The target is GH25086, from Drosophila.

Target sequence: MRTTRNYCNDKKLKNLVTFPEITIGQGKLKYIIAKVFVHDESEQSKIVIRGVPRVKYHFDVYDQLQKEASAQDLCTECLGGGQMVHDNDKKYIKIYGRLQRLGKADHLETREILRANSQYAAYNIDAESIGMDI

Starting nanobody, numbered sequentially along the chain: QVQLVESGGGLVQPGGSLRLSCAASGIDISNGIVGWYRQAPGKQRELVARSFKYPSTKYADSVKGRFTISRDNDKSTVYLQMNSLKPEDTAVYYCNIIGRVASTGSVEESWGQGTQVTVSS

Predicted structure:
């Protein structure tokens, strides 16, 4: 039984569901948190986390996400970022730092998204309050 | 094999309430888009409510404030709480899930067979 949605939007919704929620490297990372959505269906969205080691700027992390999303016909909105330490051996993640140009991250939100993922459910996750002015 | 089994429909008086359930097997609702559609006689199927993992839920304007979509990931079940029902809500209600199918690993769209809701005095 068919819906009234057009075929292109059906494929984009499947792409949105498939799109990886969390992709973080090991060690000391620059991280971002962003909204990913179908352009014409912005009420349907996913929050994603990306953390990359040894990059010069947080913008480089967001640029990589935008390219990844664009390849799947998805749009993004950067919600913020910071610093992250990911130690898989100790099952430990620390989320901290301040990001001036990509928006204000809520590190508590990032922590809860990580905790909800089965890969990180047993991790010790420390999230600092963001020292950003309101 | 994906199965979506709706229940909870029936006859109710105007102003009453019903709770629809959709028990899903073979497809992941935790990371999926879940929704309810309805089709009244002589009308096209329309979106009633759709929810994704985060952050927002979409409702048809005609049901905002009266209907609530929810899910229980542990029970693999999607719900539609329908309050303050009106005769205009009379329709067959269909569960819809876009999610990862356990047997194939692919993300697919699946539909239930529908449950009748009739609001009449």
């Amino acid at each position: 039984m068919r819906t009234t949605r057009n075929y292109c939007n059906d494929k984009k919704l499947k792409n949105l569901v498939t799109f990886p929620e969390i992709t973080i490297g090991q060690g000391k990372l620059k991280y971002i948190i962003a909204k990913v959505f179908v352009h014409d269906e912005s009420e349907q969205s996913k929050i994603v986390i990306r953390g990359v080691p040894r990059v010069k700027y947080h913008f480089d992390v967001y640029d990589q996400l935008q390219k990844e999303a664009s390849a799947q016909d998805l749009c993004t909105e950067c919600l913020g970022g910071g610093q992250m330490v990911h130690d898989n051996d100790k099952k430990y993640i620390k989320i901290y730092g301040r990001l001036q140009r990509l928006g204000k991250a809520d590190h508590l939100e990032t922590r809860e998204i990580l905790r909800a993922n089965s890969q990180y459910a047993a991790y010790n996750i420390d999230a600092e309050s963001i020292g950003m002015d309101i | 094999q994906v199965q979506l089994v709706e229940s909870g429909g029936g006859l109710v008086q105007p102003g009453g309430s019903l709770r629809l359930s959709c028990a899903a097997s073979g497809i992941d609702i935790s990371n999926g888009i879940v929704g309810w559609y309805r089709q009244a006689p002589g009308k096209q199927r329309e979106l009633v409510a759709r929810s994704f993992k985060y952050p927002s839920t979409k409702y048809a304007d005609s049901v905002k404030g009266r209907f609530t979509i929810s899910r229980d990931n542990d029970k693999s079940t999607v719900y539609l709480q329908m309050n303050s029902l009106k005769p205009e809500d009379t329709a067959v209600y269909y569960c819809n899930i876009i999610g990862r199918v356990a047997s194939t690993g692919s993300v697919e769209e699946s539909w239930g067979q529908g449950t009748q809701v009739t609001v009449s005095s």

All structures and outcomes here are computed predictions, and none has been tested by experiment.

Carrying p.Glu108Trp, the nanobody is predicted to be a weaker binder than the starting design, which serves as the template. Glu108, in CDR3, forms a salt bridge with Lys14 on a target helix. Tryptophan has no charge to offer the lysine and finds no lasting contact of its own, which suggests that charge matters more than bulk here.

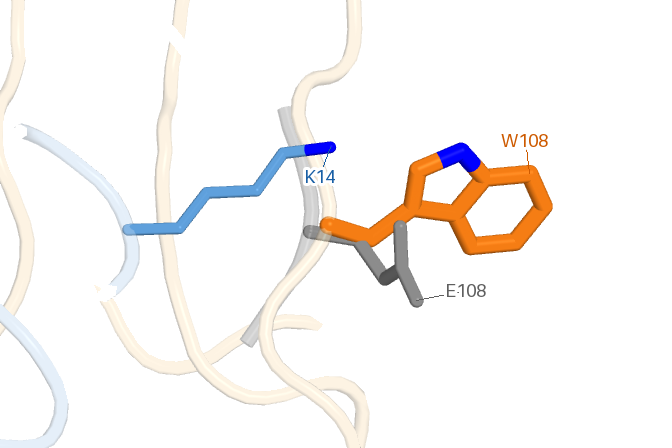
The p.Glu108Trp replacement beside target Lys14, with the old side chain in gray, the new one in orange and the target in blue. Dashes in these pictures mark polar contacts in a single prediction; the text counts only contacts that most of the models share.

With p.Ser56His installed, the binder is expected to prove roughly equivalent to the template. Ser56, in CDR2, hydrogen-bonds to the backbone of Glu43 in a target loop, whereas histidine rests against that residue. Binder Glu109 also loses its salt bridge to target Arg5. The new packing may offset these losses, but the template stays.

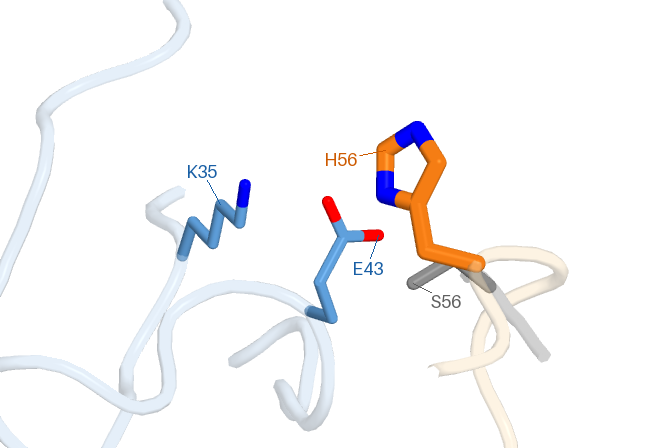
The p.Ser56His replacement with target Lys35 and Glu43.

Judged against the template, the p.Phe52Leu variant's predicted hold on the target is neither firmer nor looser. The CDR2 phenylalanine spans target Leu16, Val17, Ser45 and Lys46. Leucine reaches only Leu16 and Lys46, so a smaller hydrophobic side chain apparently suffices if it still covers these residues.

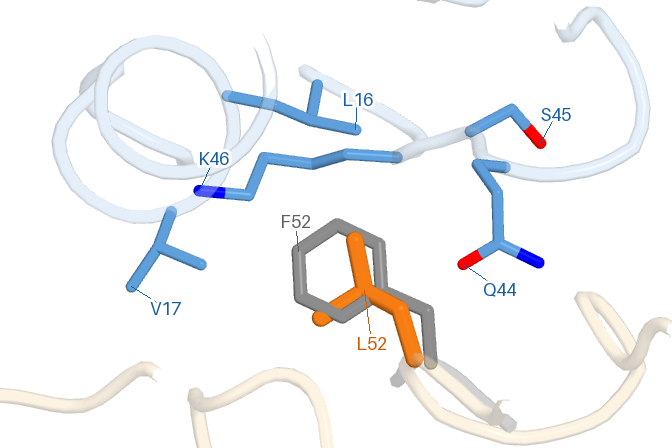
The p.Phe52Leu replacement with target Leu16, Val17, Gln44, Ser45 and Lys46.

If p.Tyr54Phe were made, predicted binding would be much the same. Tyr54, in CDR2, makes a hydrogen bond involving backbone with target Ser45 and lies against target Ile47 and Glu109. Phenylalanine, lacking the hydroxyl, keeps none of these contacts reliably. They seem to contribute little, and the template is unchanged.

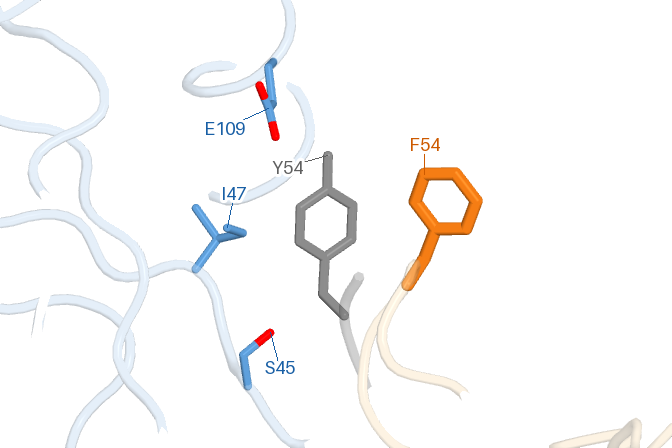
The p.Tyr54Phe replacement with target Ser45, Ile47 and Glu109.

If you make p.Phe52Leu and p.Lys53Arg together, predicted binding goes down. Leu52 again touches target Leu16 and Lys46, arginine preserves the salt bridge from CDR2 position 53 to target Glu21, and binder Asn96 gains a hydrogen bond to target Arg5. Since the leucine alone is tolerated, suspicion falls on the arginine or the combination, although the contacts show no clear cause.

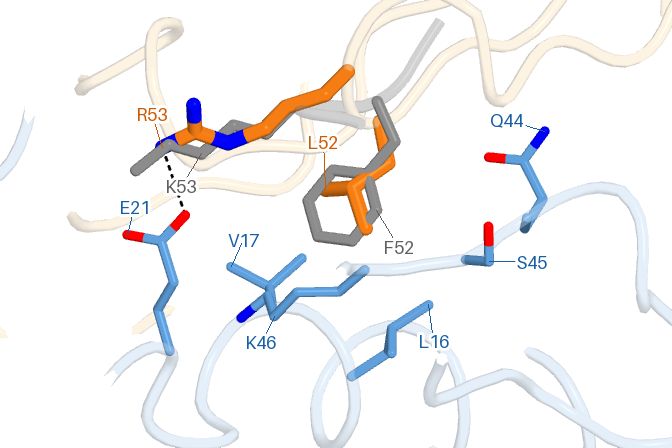
The p.Phe52Leu and p.Lys53Arg replacements with target Leu16, Val17, Glu21, Gln44, Ser45 and Lys46.

Combining p.Val107Tyr and p.Glu109Leu in CDR3 yields a binder predicted to grip the target less firmly than the template. Val107 sits against Lys14, Val17 and Thr18 of the target helix, and the larger tyrosine loses touch with Lys14. Leu109 packs against target Asp10, removing a meeting of negative charges but giving up the salt bridge to Arg5. Binder Arg50 also ceases to lie near the like-charged Arg5. Either replacement could be responsible for the decline.

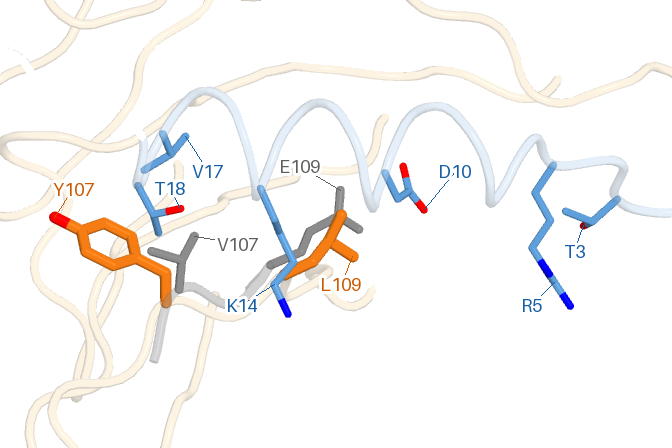
The p.Val107Tyr and p.Glu109Leu replacements with target Thr3, Arg5, Asp10, Lys14, Val17 and Thr18.

Carrying p.Ser56Ile, the nanobody is predicted to be a weaker binder than the template. Like histidine, isoleucine exchanges the hydrogen bond to the backbone of target Glu43 for packing. Since histidine is tolerated, the lost bond is an incomplete explanation. A branched, wholly nonpolar side chain may be ill suited to this acidic loop.

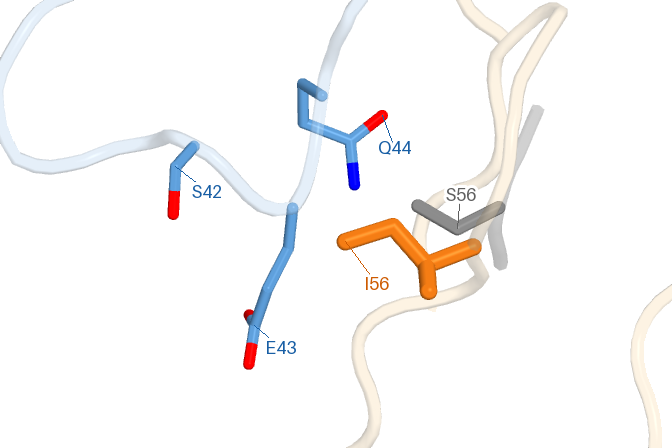
The p.Ser56Ile replacement with target Ser42, Glu43 and Gln44.

With p.Phe52Pro installed, the binder is predicted to be inferior. Proline touches only target Ser45, abandoning Val17 as well as Leu16 and Lys46, which both phenylalanine and leucine cover. Binder Tyr54 gains a hydrogen bond to target Glu21, apparently without making up the difference. Proline's short reach and constrained backbone may both count against it.

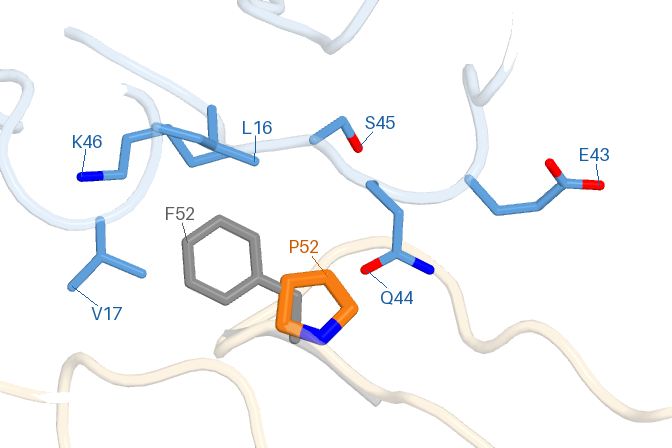
The p.Phe52Pro replacement with target Leu16, Val17, Glu43, Gln44, Ser45 and Lys46.

Judged against the template, the p.Asn31Met variant's modelled hold is looser. Asn31, in CDR1, only grazes target Val17, and methionine brushes Val17 and Glu21 without settling against either. Such marginal contacts do not explain the loss.

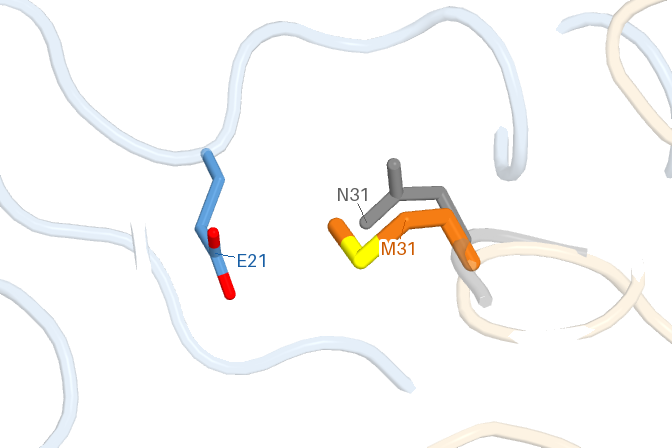
The p.Asn31Met replacement near target Glu21.

If p.Thr57Ala were made, binding would be expected to improve. Neither side chain at this CDR2 position keeps a steady contact with the target, but the surroundings change. Binder Phe52 gains packing with target Gln44, Tyr54 forms a backbone-to-backbone hydrogen bond with target Ser45, and framework Tyr37 packs against target Arg5. Binder Ser56 loses its bond to the backbone of Glu43. The smaller residue may act indirectly, by letting CDR2 settle differently. This variant becomes the template.

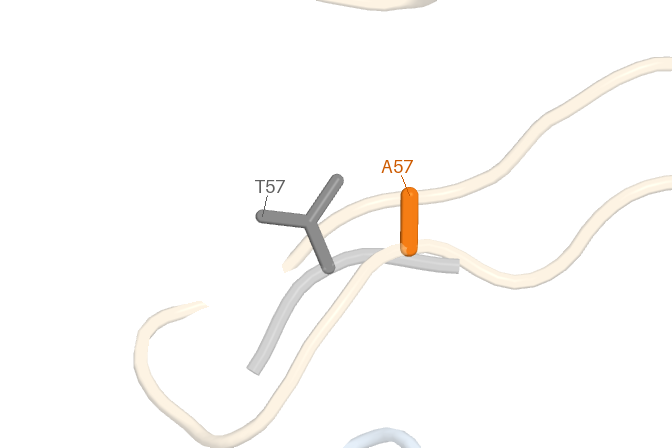
The p.Thr57Ala replacement, with no target residue close enough to be drawn.

If you make p.Glu109Phe in this binder, predicted binding stays about where it is. The ring lies against target Asp10 and Lys14, and framework Arg45 picks up target Met1. Target Arg5 loses its salt bridge to position 109 and its contacts with binder Tyr37, but also its unfavorable closeness to binder Arg50. Gains and losses plausibly cancel, and the template keeps its glutamate.

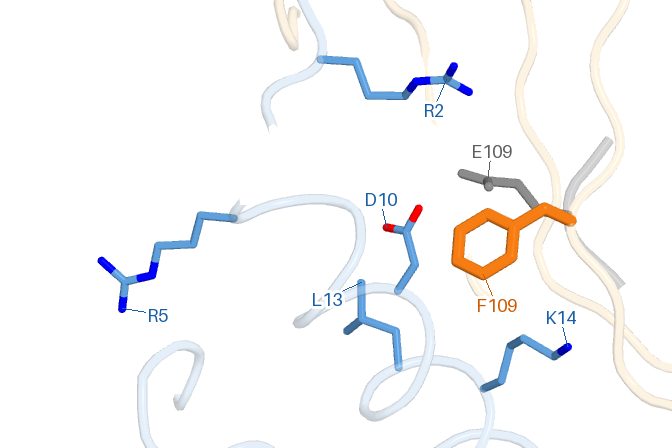
The p.Glu109Phe replacement with target Arg2, Arg5, Asp10, Leu13 and Lys14.

The replacement p.Ile33Phe yields a binder expected to grip the target more firmly than the template. Ile33, in CDR1, touches target Leu13 and Val17. Phenylalanine keeps both and extends to Leu16 and Gln44, linking the hydrophobic face of the helix to the neighboring loop. Binder Arg50 now packs against Leu13, hydrogen-bonds to Gln44 and no longer crowds the positive charge of target Arg5. The broad ring and the better-placed arginine seem to outweigh the loss of binder Tyr37's contacts with Arg5. Phe33 joins Ala57 in the template.

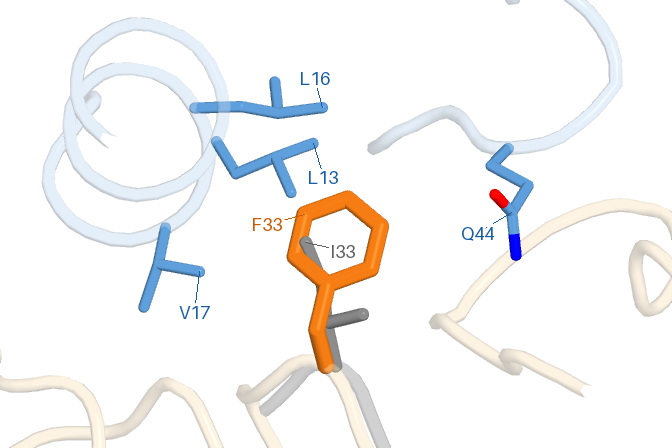
The p.Ile33Phe replacement with target Leu13, Leu16, Val17 and Gln44.

Carrying p.Pro55Thr, the nanobody is predicted to bind about as well as the template. Packing at this CDR2 position moves from target Glu43 to Gln44. Binder Phe52 loses target Val17, while Tyr54 loses target Lys35 and its backbone-to-backbone bond with Ser45. The loop appears to rearrange without net benefit, so the template retains proline.

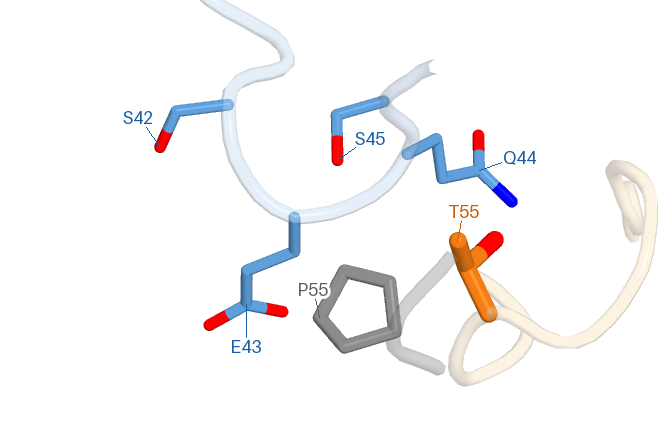
The p.Pro55Thr replacement with target Ser42, Glu43, Gln44 and Ser45.

With p.Phe33Leu installed, the binder is expected to prove inferior. Leucine holds only target Leu13, releasing Leu16, Val17 and Gln44. Binder Arg50 loses its packing with Leu13 and its hydrogen bonds to Gln44, and again sits near target Arg5. New hydrogen bonds from binder Tyr37 to Arg5 and Phe52 to Gln44 apparently fall short. Hydrophobicity without the ring's reach seems insufficient.

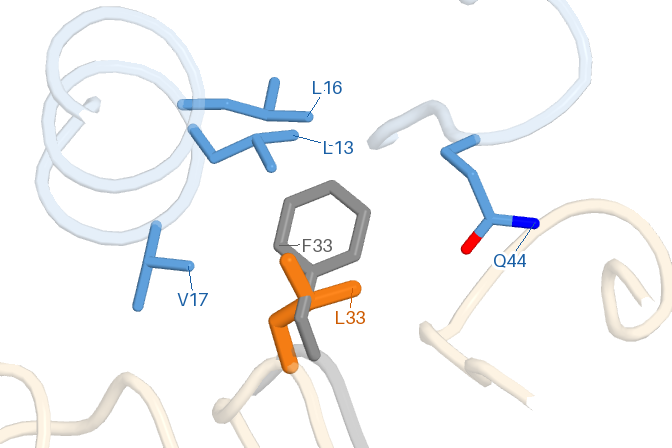
The p.Phe33Leu replacement with target Leu13, Leu16, Val17 and Gln44.

Judged against the template, the variant with p.Asn31Tyr and p.Ala57Tyr has a far looser predicted hold. Tyr31 merely skims target Val17, Glu21 and Ala116, and Tyr57 skims Glu43 and Gln44. Binder Ser56 gains hydrogen bonds to the target backbone at Glu43 and Ser45, but Arg50 loses its hold on Leu13 and Gln44. Added bulk at the rim may disturb the center. This fits the earlier results at both positions, though the blame cannot be divided between them.

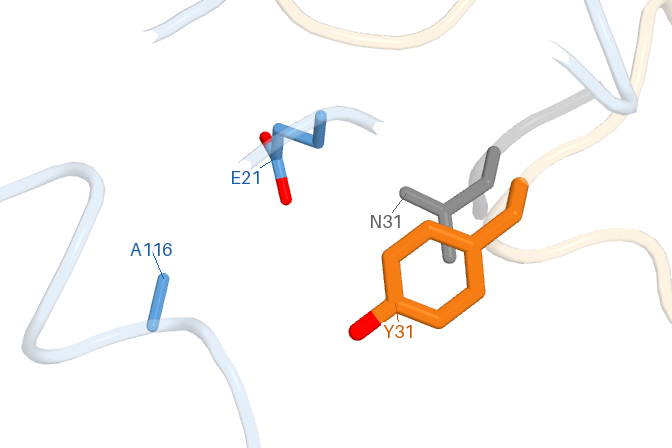
The p.Asn31Tyr replacement near target Glu21 and Ala116.

If p.Ser56Gly and p.Gly99Pro were made, predicted binding would be severely compromised. In the template, Ser56 shares a backbone-to-backbone hydrogen bond with target Glu43, and Gly99 in CDR3 lies at the fringe of target Val17. The variant has no reliably predicted binding arrangement, so its contacts cannot be read. Glycine loosens a backbone and proline restricts it, and either could upset a binding loop.

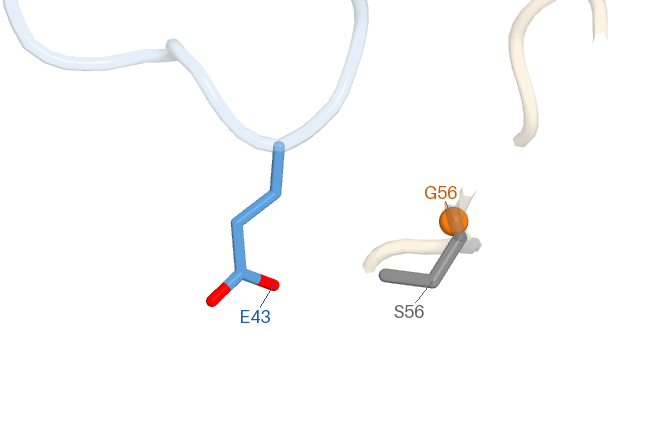
The p.Ser56Gly replacement near target Glu43, with the variant laid onto the template's pose.

If you make p.Tyr54Thr and p.Pro55Thr together, predicted binding goes up. Tyr54 lies against target Lys35 and Ile47 and hydrogen-bonds to Ser45, whereas Thr54 has no stable contact. Thr55 packs against target Gln44 in place of Glu43, and binder Ser56 likewise shifts its backbone hydrogen bond from Glu43 to Gln44. Binder Phe52 lets go of target Val17. Because p.Pro55Thr alone is neutral, the gain appears to need Thr54, by itself or in partnership, perhaps because shedding the ring lets CDR2 close around Gln44. Both replacements enter the template.

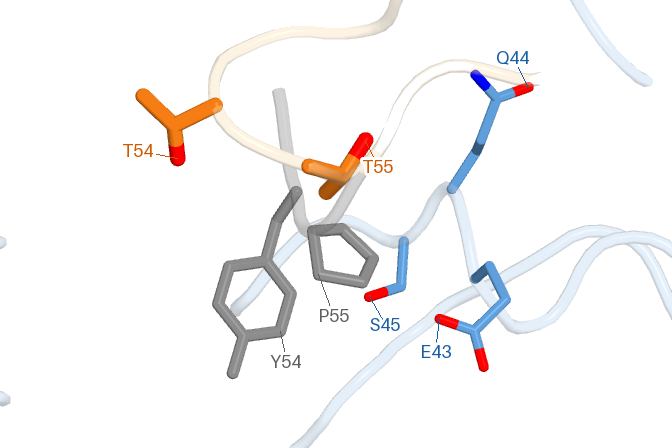
The p.Tyr54Thr and p.Pro55Thr replacements with target Glu43, Gln44 and Ser45, the old binder laid onto the new pose.

On this template, p.Phe33Leu yields a binder predicted to grip the target far less firmly. Leucine again reaches only target Leu13, and binder Arg50 loses Leu13 and its backbone hydrogen bond with Gln44. Binder Thr55 slips from Gln44 toward Glu43 and Ser45, while Phe52 regains target Val17. The larger penalty suggests that the remodelled CDR2 depends on the ring to support the contacts around Gln44. Phe33 stays.

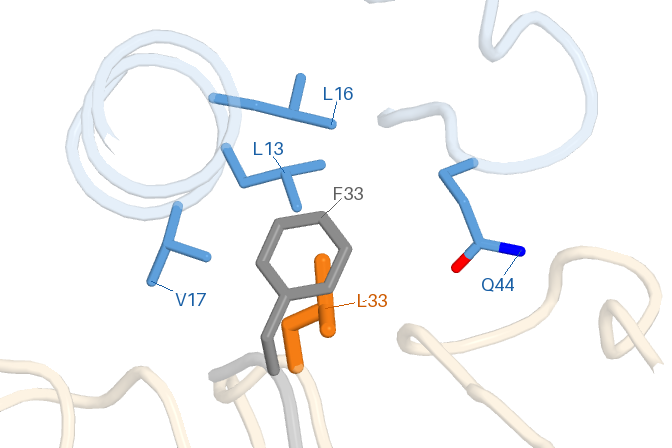
The p.Phe33Leu replacement in the Thr54 and Thr55 background, with target Leu13, Leu16, Val17 and Gln44.

The best design overall carries p.Ile33Phe, p.Tyr54Thr, p.Pro55Thr and p.Thr57Ala. Its interface is modelled with confidence, and it is predicted to bind far better than the starting nanobody.

Final sequence: QVQLVESGGGLVQPGGSLRLSCAASGIDISNGFVGWYRQAPGKQRELVARSFKTTSAKYADSVKGRFTISRDNDKSTVYLQMNSLKPEDTAVYYCNIIGRVASTGSVEESWGQGTQVTVSS

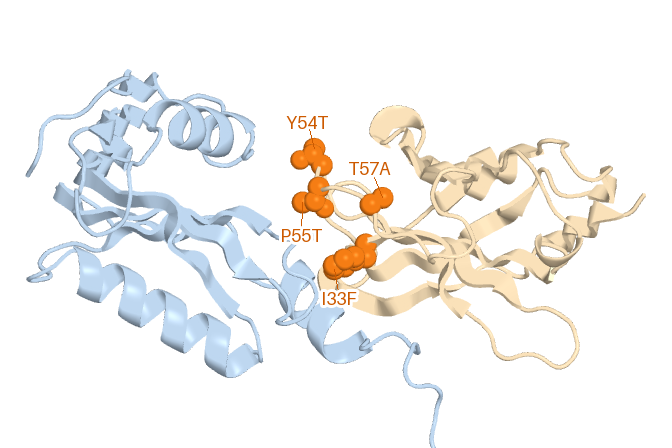
The whole final complex, with the target in pale blue, the binder in pale orange and the side chains that differ from the start as orange spheres.

The predictions favor a binder that covers the target's helical patch of Leu13, Leu16 and Val17 while clasping the loop at Gln44. Binder position 33 does best with phenylalanine, which reaches both. Position 52 needs a hydrophobic side chain long enough to meet target Leu16 and Lys46, and binder Ile98 and Val107 cover the helix further. Binder Arg50, Thr55 and Ser56 gather around target Gln44, with threonine at 54 and alanine at 57 apparently helping indirectly. Charges complete the modelled interface: binder Glu108 pairs with target Lys14, and binder Arg50 and Lys58 with target Glu41. The salt bridge from binder position 109 to target Arg5 appears dispensable.

The predictions disfavor leucine at binder position 33, proline at 52, isoleucine at 56, methionine at 31 and tryptophan in place of Glu108. They also warn against the pairings of Leu52 with Arg53 and Tyr107 with Leu109, and most strongly against Tyr31 with Tyr57 and Gly56 with Pro99.